The target was an acyl carrier protein from Fulvivirga: MANNVDKDKIQNFIINELSALLKIDSDKIDPSIEFLNLGIDSLTGLNLMTKLENLLKMELDPIMFWNYPTIEKLSEHLSTKTSAL

The starting antibody Fv, with its heavy chain (HC) and light chain (LC) each numbered sequentially, was: VH: EVQLQESGPSLVKPSQTLSLTCSVTGDSVESDGWSWIRKFPGNKLEYMGYIVPSGSTFYHPSLKSRISITRDTSKNQYYLQLNSVTTEDTATYYCASISGYVWGAGTTVTVSS VL: DIVLTQSPATLSVTPGDSVSLSCRASQSISRVLHWYQQKSHESPRLLIKYASTLLSGIPSRFSGSGSGTDFTLSINSVETEDFGMYFCQQLFQPPFTFGGGTKLEIK

The two are predicted to dock like this:
């Protein structure tokens, strides 16, 4: 399989962070549902992007939260950025 | 370099539908989020809505019943439709990236009988 | 909708003066605020992103500060090409609203 290994790591990281922030079981977080429909507000989105910057060791534009507004879409996009270096 | 260019009618009659096209060059219309913004006489800017890479849209609540933003990846364009226009929809319409880094030149639309 | 209030509405200055333009948000928007310049017959040009980050190619006499609800765009030693409209925009939550603008004009 190609260079999608980091997608699963990124997706699991986001799920774990949201599970802690929302205080709900990670099994109940659907990665296909938009962040706003999960009850994730703009401040939480900014905090998540900062944590992703630390995980990935790269600068990320917070606008990605709106451009890729689900865990699945954001994880997929970020995995392509790490593969390109 | 990414460039955006609006096109469409400069005059639309009340009750008709305003249809505008934004042509995107230098990037794929699917690779970024794109917005429509308008500037009224008197220099007031209104954020109308956007379309993101997945195809999902957001519309300003005041326009939600009348607005549609779509795209055509084969033409590398995205579109604004605004139904049931009145003279209050007279404005300069801009396409822009959501980030605000890139704007089109704008197109002035007058709604008049 | 998050309301952005810009003041003053008009600022009349002589080239060489230093000025500050205000943008105040109706609720905290963290630092997620952009500043634009728009000259006559042109589209808006992004000057400052995320309150304080100057875009490439923008003169260093422009700077931004603030967080929460109060934001300032500063121009140190205004030049003749700086006259025009200035808008703030919040990108904290949609709709990504704009302020009413400040017109910077020659005295």
């Amino acid at each position: 399989m190609a260079n999608n290994v980091d997608k699963d790591k990124i997706q699991n990281f986001i799920i774990n962070e949201l599970s802690a922030l929302l205080k709900i079981d990670s099994d109940k977080i659907d990665p296909s549902i938009e962040f706003l429909n999960l009850g994730i507000d703009s401040l939480t989105g900014l905090n998540l992007m900062t944590k992703l910057e630390n995980l990935l060791k790269m600068e990320l534009d917070p606008i990605m939260f709106w451009n890729y507004p689900t865990i699945e879409k954001l994880s997929e996009h970020l995995s392509t950025k790490t593969s390109a270096l | 370099e990414v460039q955006l260019q609006e096109s469409g009618p400069s005059l639309v009659k009340p009750s008709q539908t305003l249809s505008l096209t934004c042509s995107v060059t230098g990037d794929s219309v699917e690779s970024d989020g794109w917005s429509w913004i308008r500037k009224f006489p008197g220099n007031k800017l209104e954020y109308m809505g956007y379309i993101v890479p997945s195809g999902s849209t957001f519309y300003h609540p005041s326009l939600k019943s009348r607005i549609s933003i779509t795209r055509d990846t084969s033409k590398n364009q995205y579109y604004l439709q605004l139904n049931s226009v009145t003279t209050e929809d007279t404005a300069t319409y801009y396409c822009a990236s959501i980030s605000g880094y890139v704007w089109g030149a704008g197109t002035t639309v007058t709604v008049s009988s | 909708d998050i309301v952005l209030t810009q003041s003053p509405a008009t600022l009349s200055v002589t080239p060489g003066d230093s000025v500050s333009l205000s943008c105040r948000a109706s609720q905290s928007i963290s630092r997620v605020l952009h500043w634009y310049q728009q000259k006559s017959h042109e589209s808006p040009r992004l000057l400052i992103k995320y309150a304080s980050t100057l875009l490439s190619g923008i003169p260093s006499r422009f700077s931004g500060s603030g967080s929460g609800t109060d934001f300032t765009l500063s121009i140190n030693s205004v030049e003749t090409e700086d006259f025009g409209m200035y808008f703030c925009q919040q990108l904290f939550q949609p709709p990504f609203t704009f302020g009413g603008g400040t017109k910077l004009e020659i005295k």

All structures and binding effects described here were computed rather than measured.

The thing to know about HC G33->S with LC Y50->E is that the pair greatly weakened the predicted interaction. LC Y50, in CDR-L2, had hydrogen-bonded to target D61 and lain against D61 and P62, while HC G33 only grazed target N67. The variant could not be placed reliably. Glutamate may have repelled D61, though either edit could have been responsible.

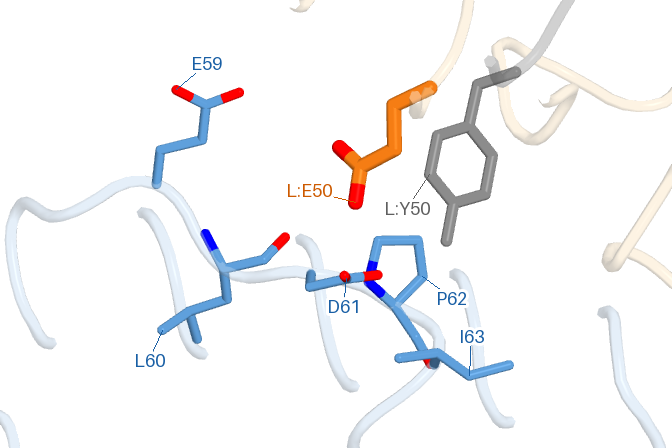
LC Y50->E near target D61, P62 and I63, with the old side chain gray, the new one orange and target residues blue. Here and below, any dashes link polar atoms that lie close in one sampled model; the text follows the consensus of the predictions, so the two can differ.

Introducing HC D32->L and HC S54->H sharply lowered predicted affinity and left the binding mode uncertain. HC D32, in CDR-H1, had hydrogen-bonded to target N67, which a leucine side chain cannot do. HC S54, in CDR-H2, had only brushed target K73.

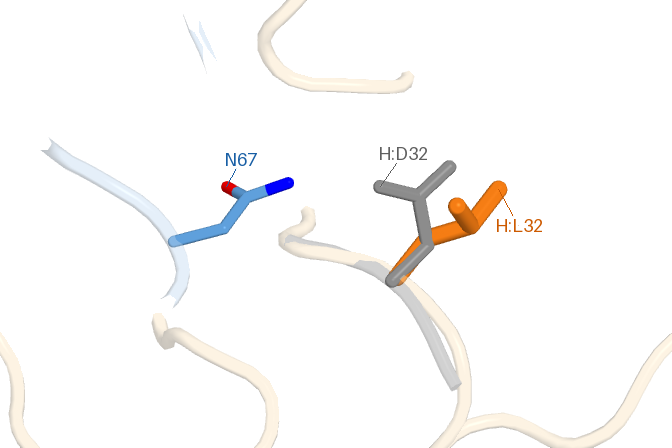
HC D32->L overlaid on the earlier pose, beside target N67.

Under LC V32->M and LC Y50->F, modelled affinity fell steeply, with no dependable complex. LC V32, in CDR-L1, had rested on target L46, and methionine may have been too long there. Phenylalanine kept the ring at LC 50 but lacked the hydroxyl to bond with target D61.

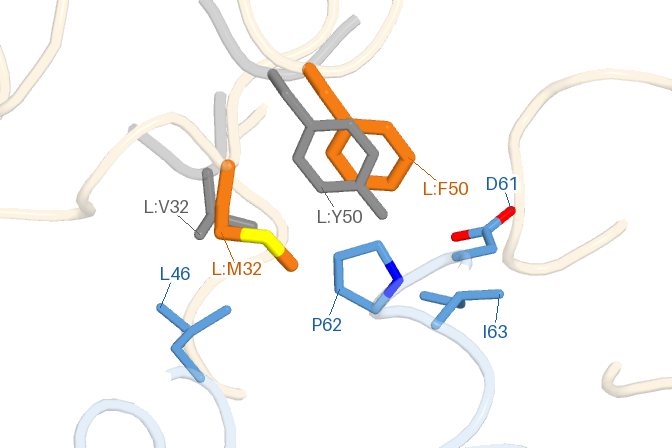
LC V32->M and LC Y50->F with target L46, D61, P62 and I63.

The thing to know about LC Y50->M is that it weakened the computed interaction severely on its own. No convincing pose remained. Methionine offered neither a flat ring for target P62 nor a hydroxyl for D61, suggesting that hydrophobic bulk alone could not replace tyrosine.

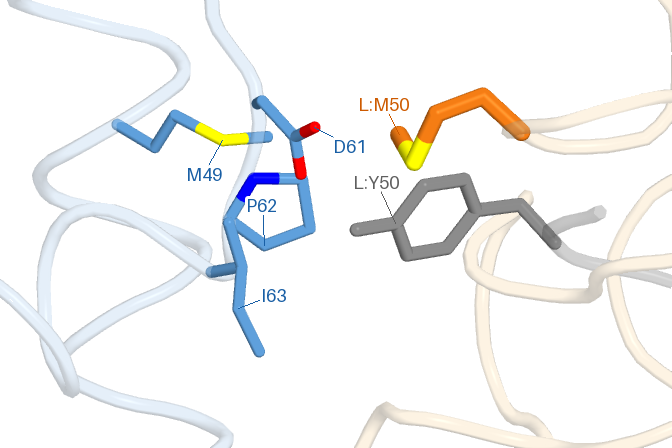
LC Y50->M with target M49, D61, P62 and I63.

Introducing HC Y101->R and LC Y50->H greatly lowered expected affinity, and the docking became unreliable. HC Y101, in CDR-H3, had made no consistent contact. Histidine can donate a hydrogen bond, but may have been too short to reach target D61 as LC Y50 had.

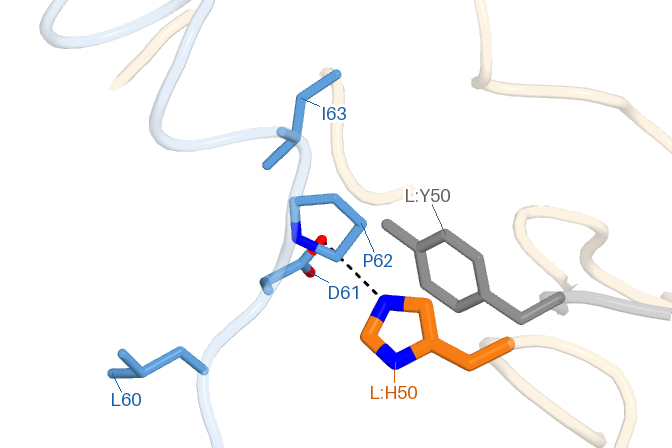
LC Y50->H with target L60, D61, P62 and I63.

Under LC L91->E, predicted affinity went far down. This CDR-L3 leucine had only skimmed target I63 and W66, yet the variant had no trustworthy pose. A charge beside those nonpolar side chains was probably costly, or the leucine may have supported its own loop.

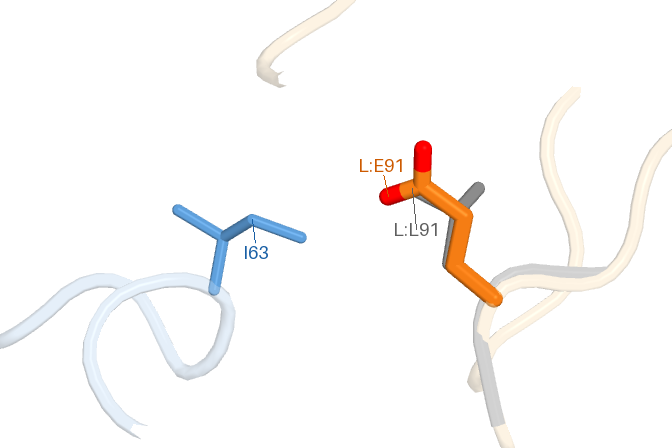
LC L91->E overlaid on the earlier pose, beside target I63.

The thing to know about HC S54->I with LC L91->H is that the modelled interaction became much weaker, its geometry unresolved. Isoleucine put a nonpolar group where serine had approached target K73. Histidine, like glutamate before it, brought polarity near target I63, a plausible shared cause.

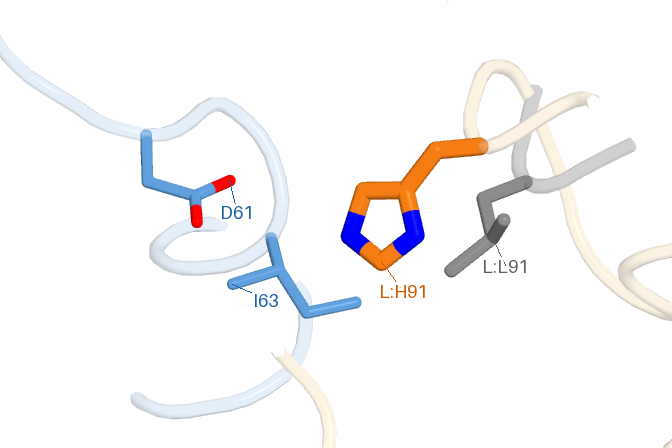
LC L91->H with target D61 and I63.

Introducing HC D32->E and LC P94->E cut predicted affinity heavily and left no credible pose. Glutamate kept the charge at HC 32 but lengthened the side chain that had bonded to target N67. In CDR-L3, it replaced a rigid proline that had sat against target W66.

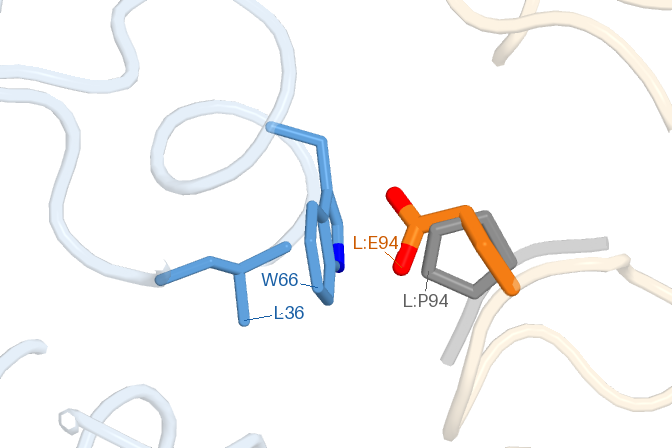
LC P94->E overlaid on the earlier pose, with target L36 and W66.

Under HC S31->D and LC F96->R, computed affinity dropped sharply, and the complex was poorly defined. HC S31 had lightly touched target Y68, whereas LC F96, in CDR-L3, had leaned on target W66. Trading that aromatic contact for a charge seemed the likelier cause, although it was not tested alone.

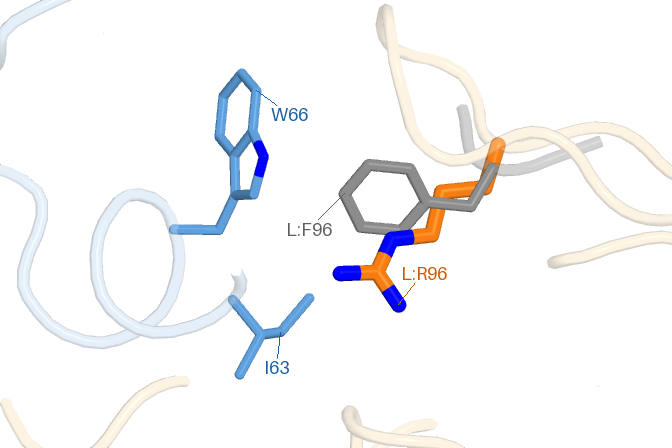
LC F96->R overlaid on the earlier pose, with target I63 and W66.

The thing to know about HC G33->H with HC S99->N is that the predicted interaction suffered badly, with no reliable placement. HC S99, in CDR-H3, had lacked a stable contact. HC G33 lay near target N67, where there may have been little room for any side chain, consistent with the earlier serine variant.

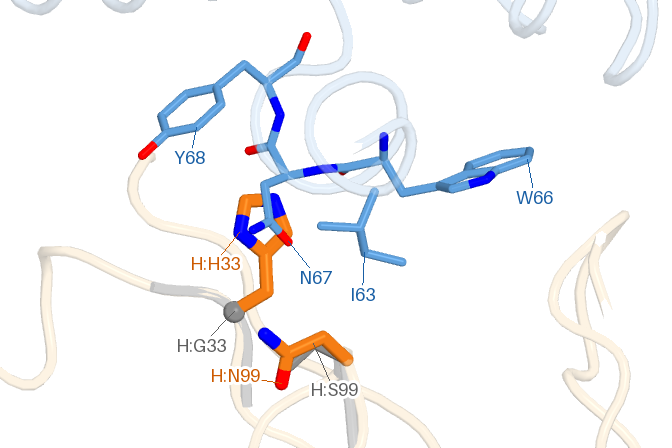
HC G33->H and HC S99->N overlaid on the earlier pose, with target I63, W66, N67 and Y68.

Introducing HC D32->R and HC S56->K lowered modelled affinity drastically and left the pose in doubt. HC S56 had just reached target E34, but a potentially complementary lysine did not rescue the pair. Arginine displaced the aspartate bonded to target N67, a residue every replacement so far had been predicted to miss, though always alongside another edit.

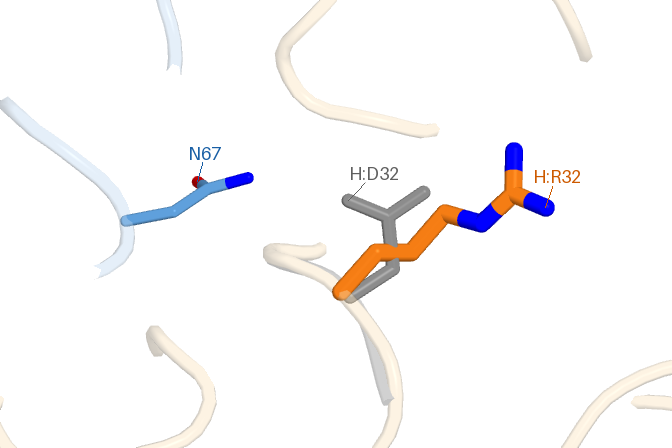
HC D32->R overlaid on the earlier pose, beside target N67.

Under HC S54->D, predicted affinity went up, and this design became the running best. Serine had grazed target K73, and aspartate lightly touched both K73 and P69. No salt bridge appeared, but attraction to the nearby lysine, which histidine and isoleucine had not offered, could explain the gain.

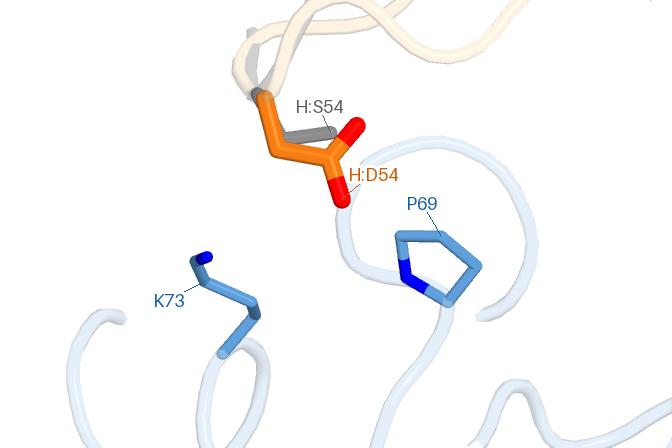
HC S54->D with target P69 and K73.

The thing to know about HC S99->N with LC R31->Y is that it strengthened the computed interaction, and both edits joined the running best. Neither old residue had held a contact. Now the CDR-L1 tyrosine lay against target P62, a natural partner for an aromatic ring, and the asparagine brushed I63. The HC G33 backbone also gained a hydrogen bond to target N67. The credit could not be divided, but the result pointed to HC G33->H as the trouble in the earlier round with this asparagine.

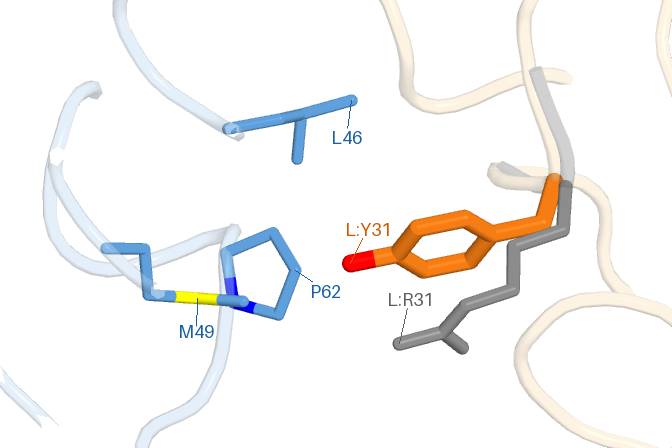
LC R31->Y with target L46, M49 and P62.

Introducing LC Y50->G and LC F92->L greatly reduced expected affinity, leaving no clear binding mode. Glycine removed the side chain that had met target D61 and P62. LC F92, in CDR-L3, had covered target S42 and L46 and bonded to S42 through its backbone. Leucine could in principle keep that bond, but offered less surface.

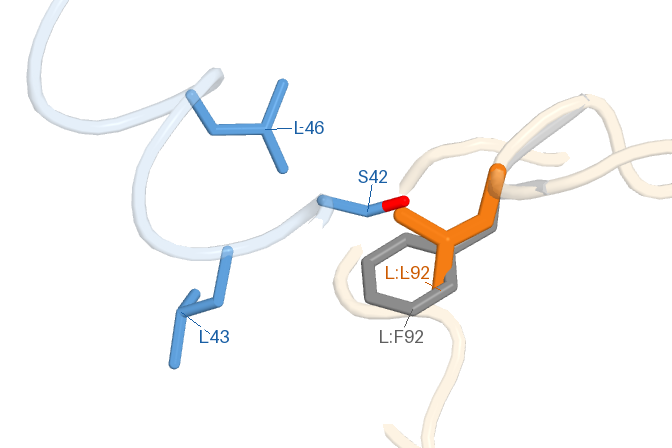
LC F92->L overlaid on the earlier pose, with target S42, L43 and L46.

Under HC N99->K, predicted affinity went far down. Where asparagine had skimmed target I63, lysine pressed against D61 and I63, and LC L91 also settled onto I63. However, the HC G33 backbone bond to target N67 disappeared. The longer side chain may have shifted the fit, gaining packing at the expense of that bond.

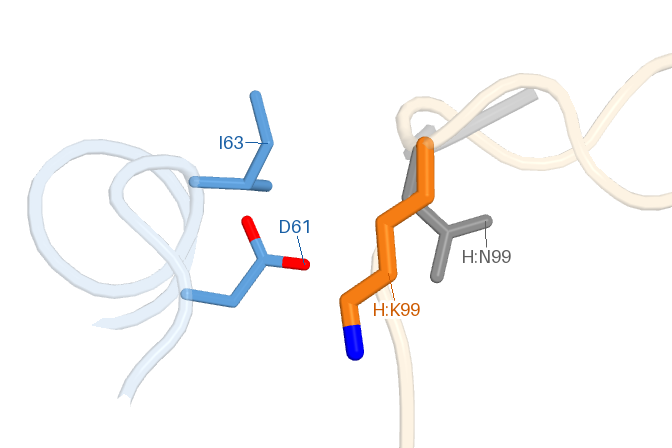
HC N99->K with target D61 and I63.

The thing to know about HC I98->P with LC F96->Y is that it left the modelled interaction far weaker and the pose uncertain. Both old residues had contacted target I63, and LC F96 also met W66. Proline may have distorted CDR-H3, or tyrosine, like arginine earlier, may have been too polar for that patch.

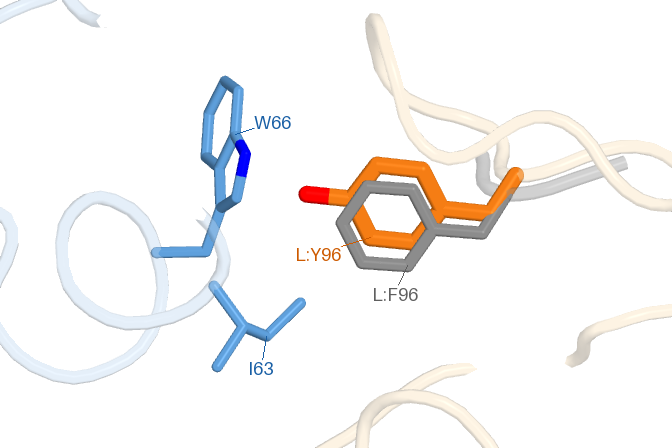
LC F96->Y overlaid on the earlier pose, with target I63 and W66.

Introducing LC S30->V and LC L55->M raised predicted affinity, and both were carried into the running best. Serine had only grazed target L46, whereas valine nestled against it as LC F92 lost its own L46 contact. LC 55 made no lasting contact before or after. The hydrophobic pairing in CDR-L1 was the more visible explanation, though it was not isolated.

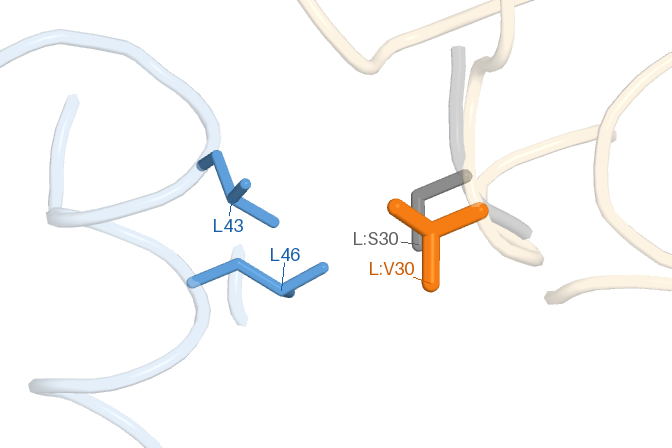
LC S30->V with target L43 and L46.

Under HC V52->L, computed affinity went down, and the running best stood. This CDR-H2 valine had sat on target N67, but leucine met W66 and P69 instead. HC D54 gained a salt bridge to target K73, and HC Y101 a hydrogen bond to D61. These gains did not account for the decline, which may have reflected the lost fit against N67.

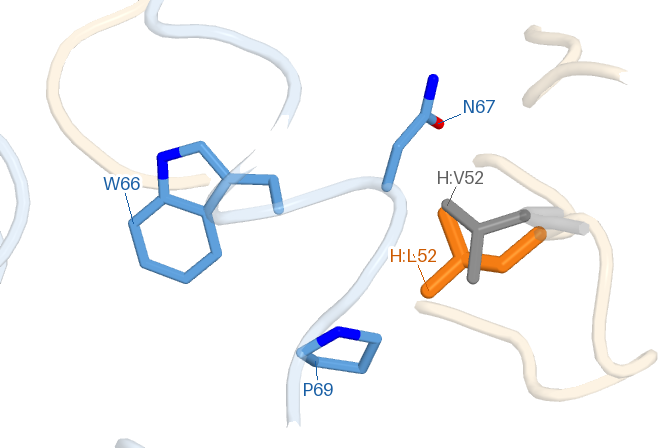
HC V52->L with target W66, N67 and P69.

The overall best design carried HC S54->D, HC S99->N, LC S30->V, LC R31->Y and LC L55->M, and was predicted to bind far better than the start, with a confidently modelled interface: VH: EVQLQESGPSLVKPSQTLSLTCSVTGDSVESDGWSWIRKFPGNKLEYMGYIVPDGSTFYHPSLKSRISITRDTSKNQYYLQLNSVTTEDTATYYCASINGYVWGAGTTVTVSS VL: DIVLTQSPATLSVTPGDSVSLSCRASQSIVYVLHWYQQKSHESPRLLIKYASTLMSGIPSRFSGSGSGTDFTLSINSVETEDFGMYFCQQLFQPPFTFGGGTKLEIK

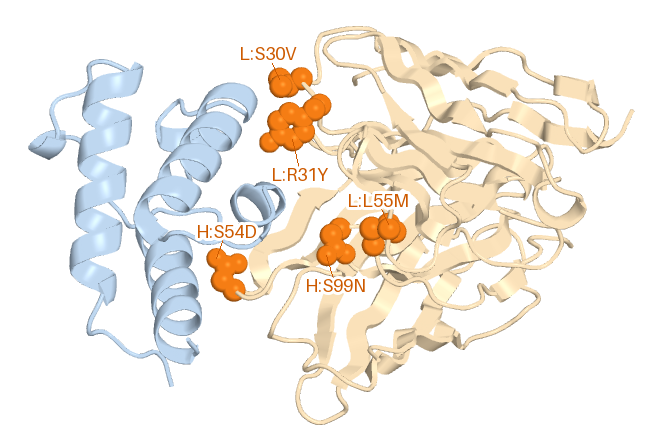
The final complex, with the target pale blue, the binder pale orange and side chains that differ from the start as orange spheres.

The predictions favored a close polar fit around target N67 and Y68. In the final model, HC D32 and the HC G33 backbone hydrogen-bonded to N67, the HC S31 backbone bonded to Y68, and compact HC V52 and P53 packed alongside. Aspartate suited HC 54, near target K73, and asparagine suited HC 99.

On the target's nonpolar helical surfaces, they favored hydrophobic and aromatic partners: HC I98 and LC F96 for I63, LC P94 and F96 for W66, and LC F92 for S42 and L43, with its backbone bond to S42. Target L46 was covered by LC V32, V30 and Y31, the last now resting there rather than on P62. Target D61 and P62 were best served by the hydroxyl and ring of LC Y50, as every variant lacking it scored far worse in the predictions.

The single edits argued against methionine at LC 50, an acid at LC 91, lysine at HC 99 and leucine at HC 52. Paired edits suggested, less firmly, leaving HC D32 and G33 alone and keeping polar side chains away from target I63 and W66 at LC 91, 94 and 96. The predicted gains came from filling in lightly engaged positions while keeping the established contacts around target N67, W66 and D61.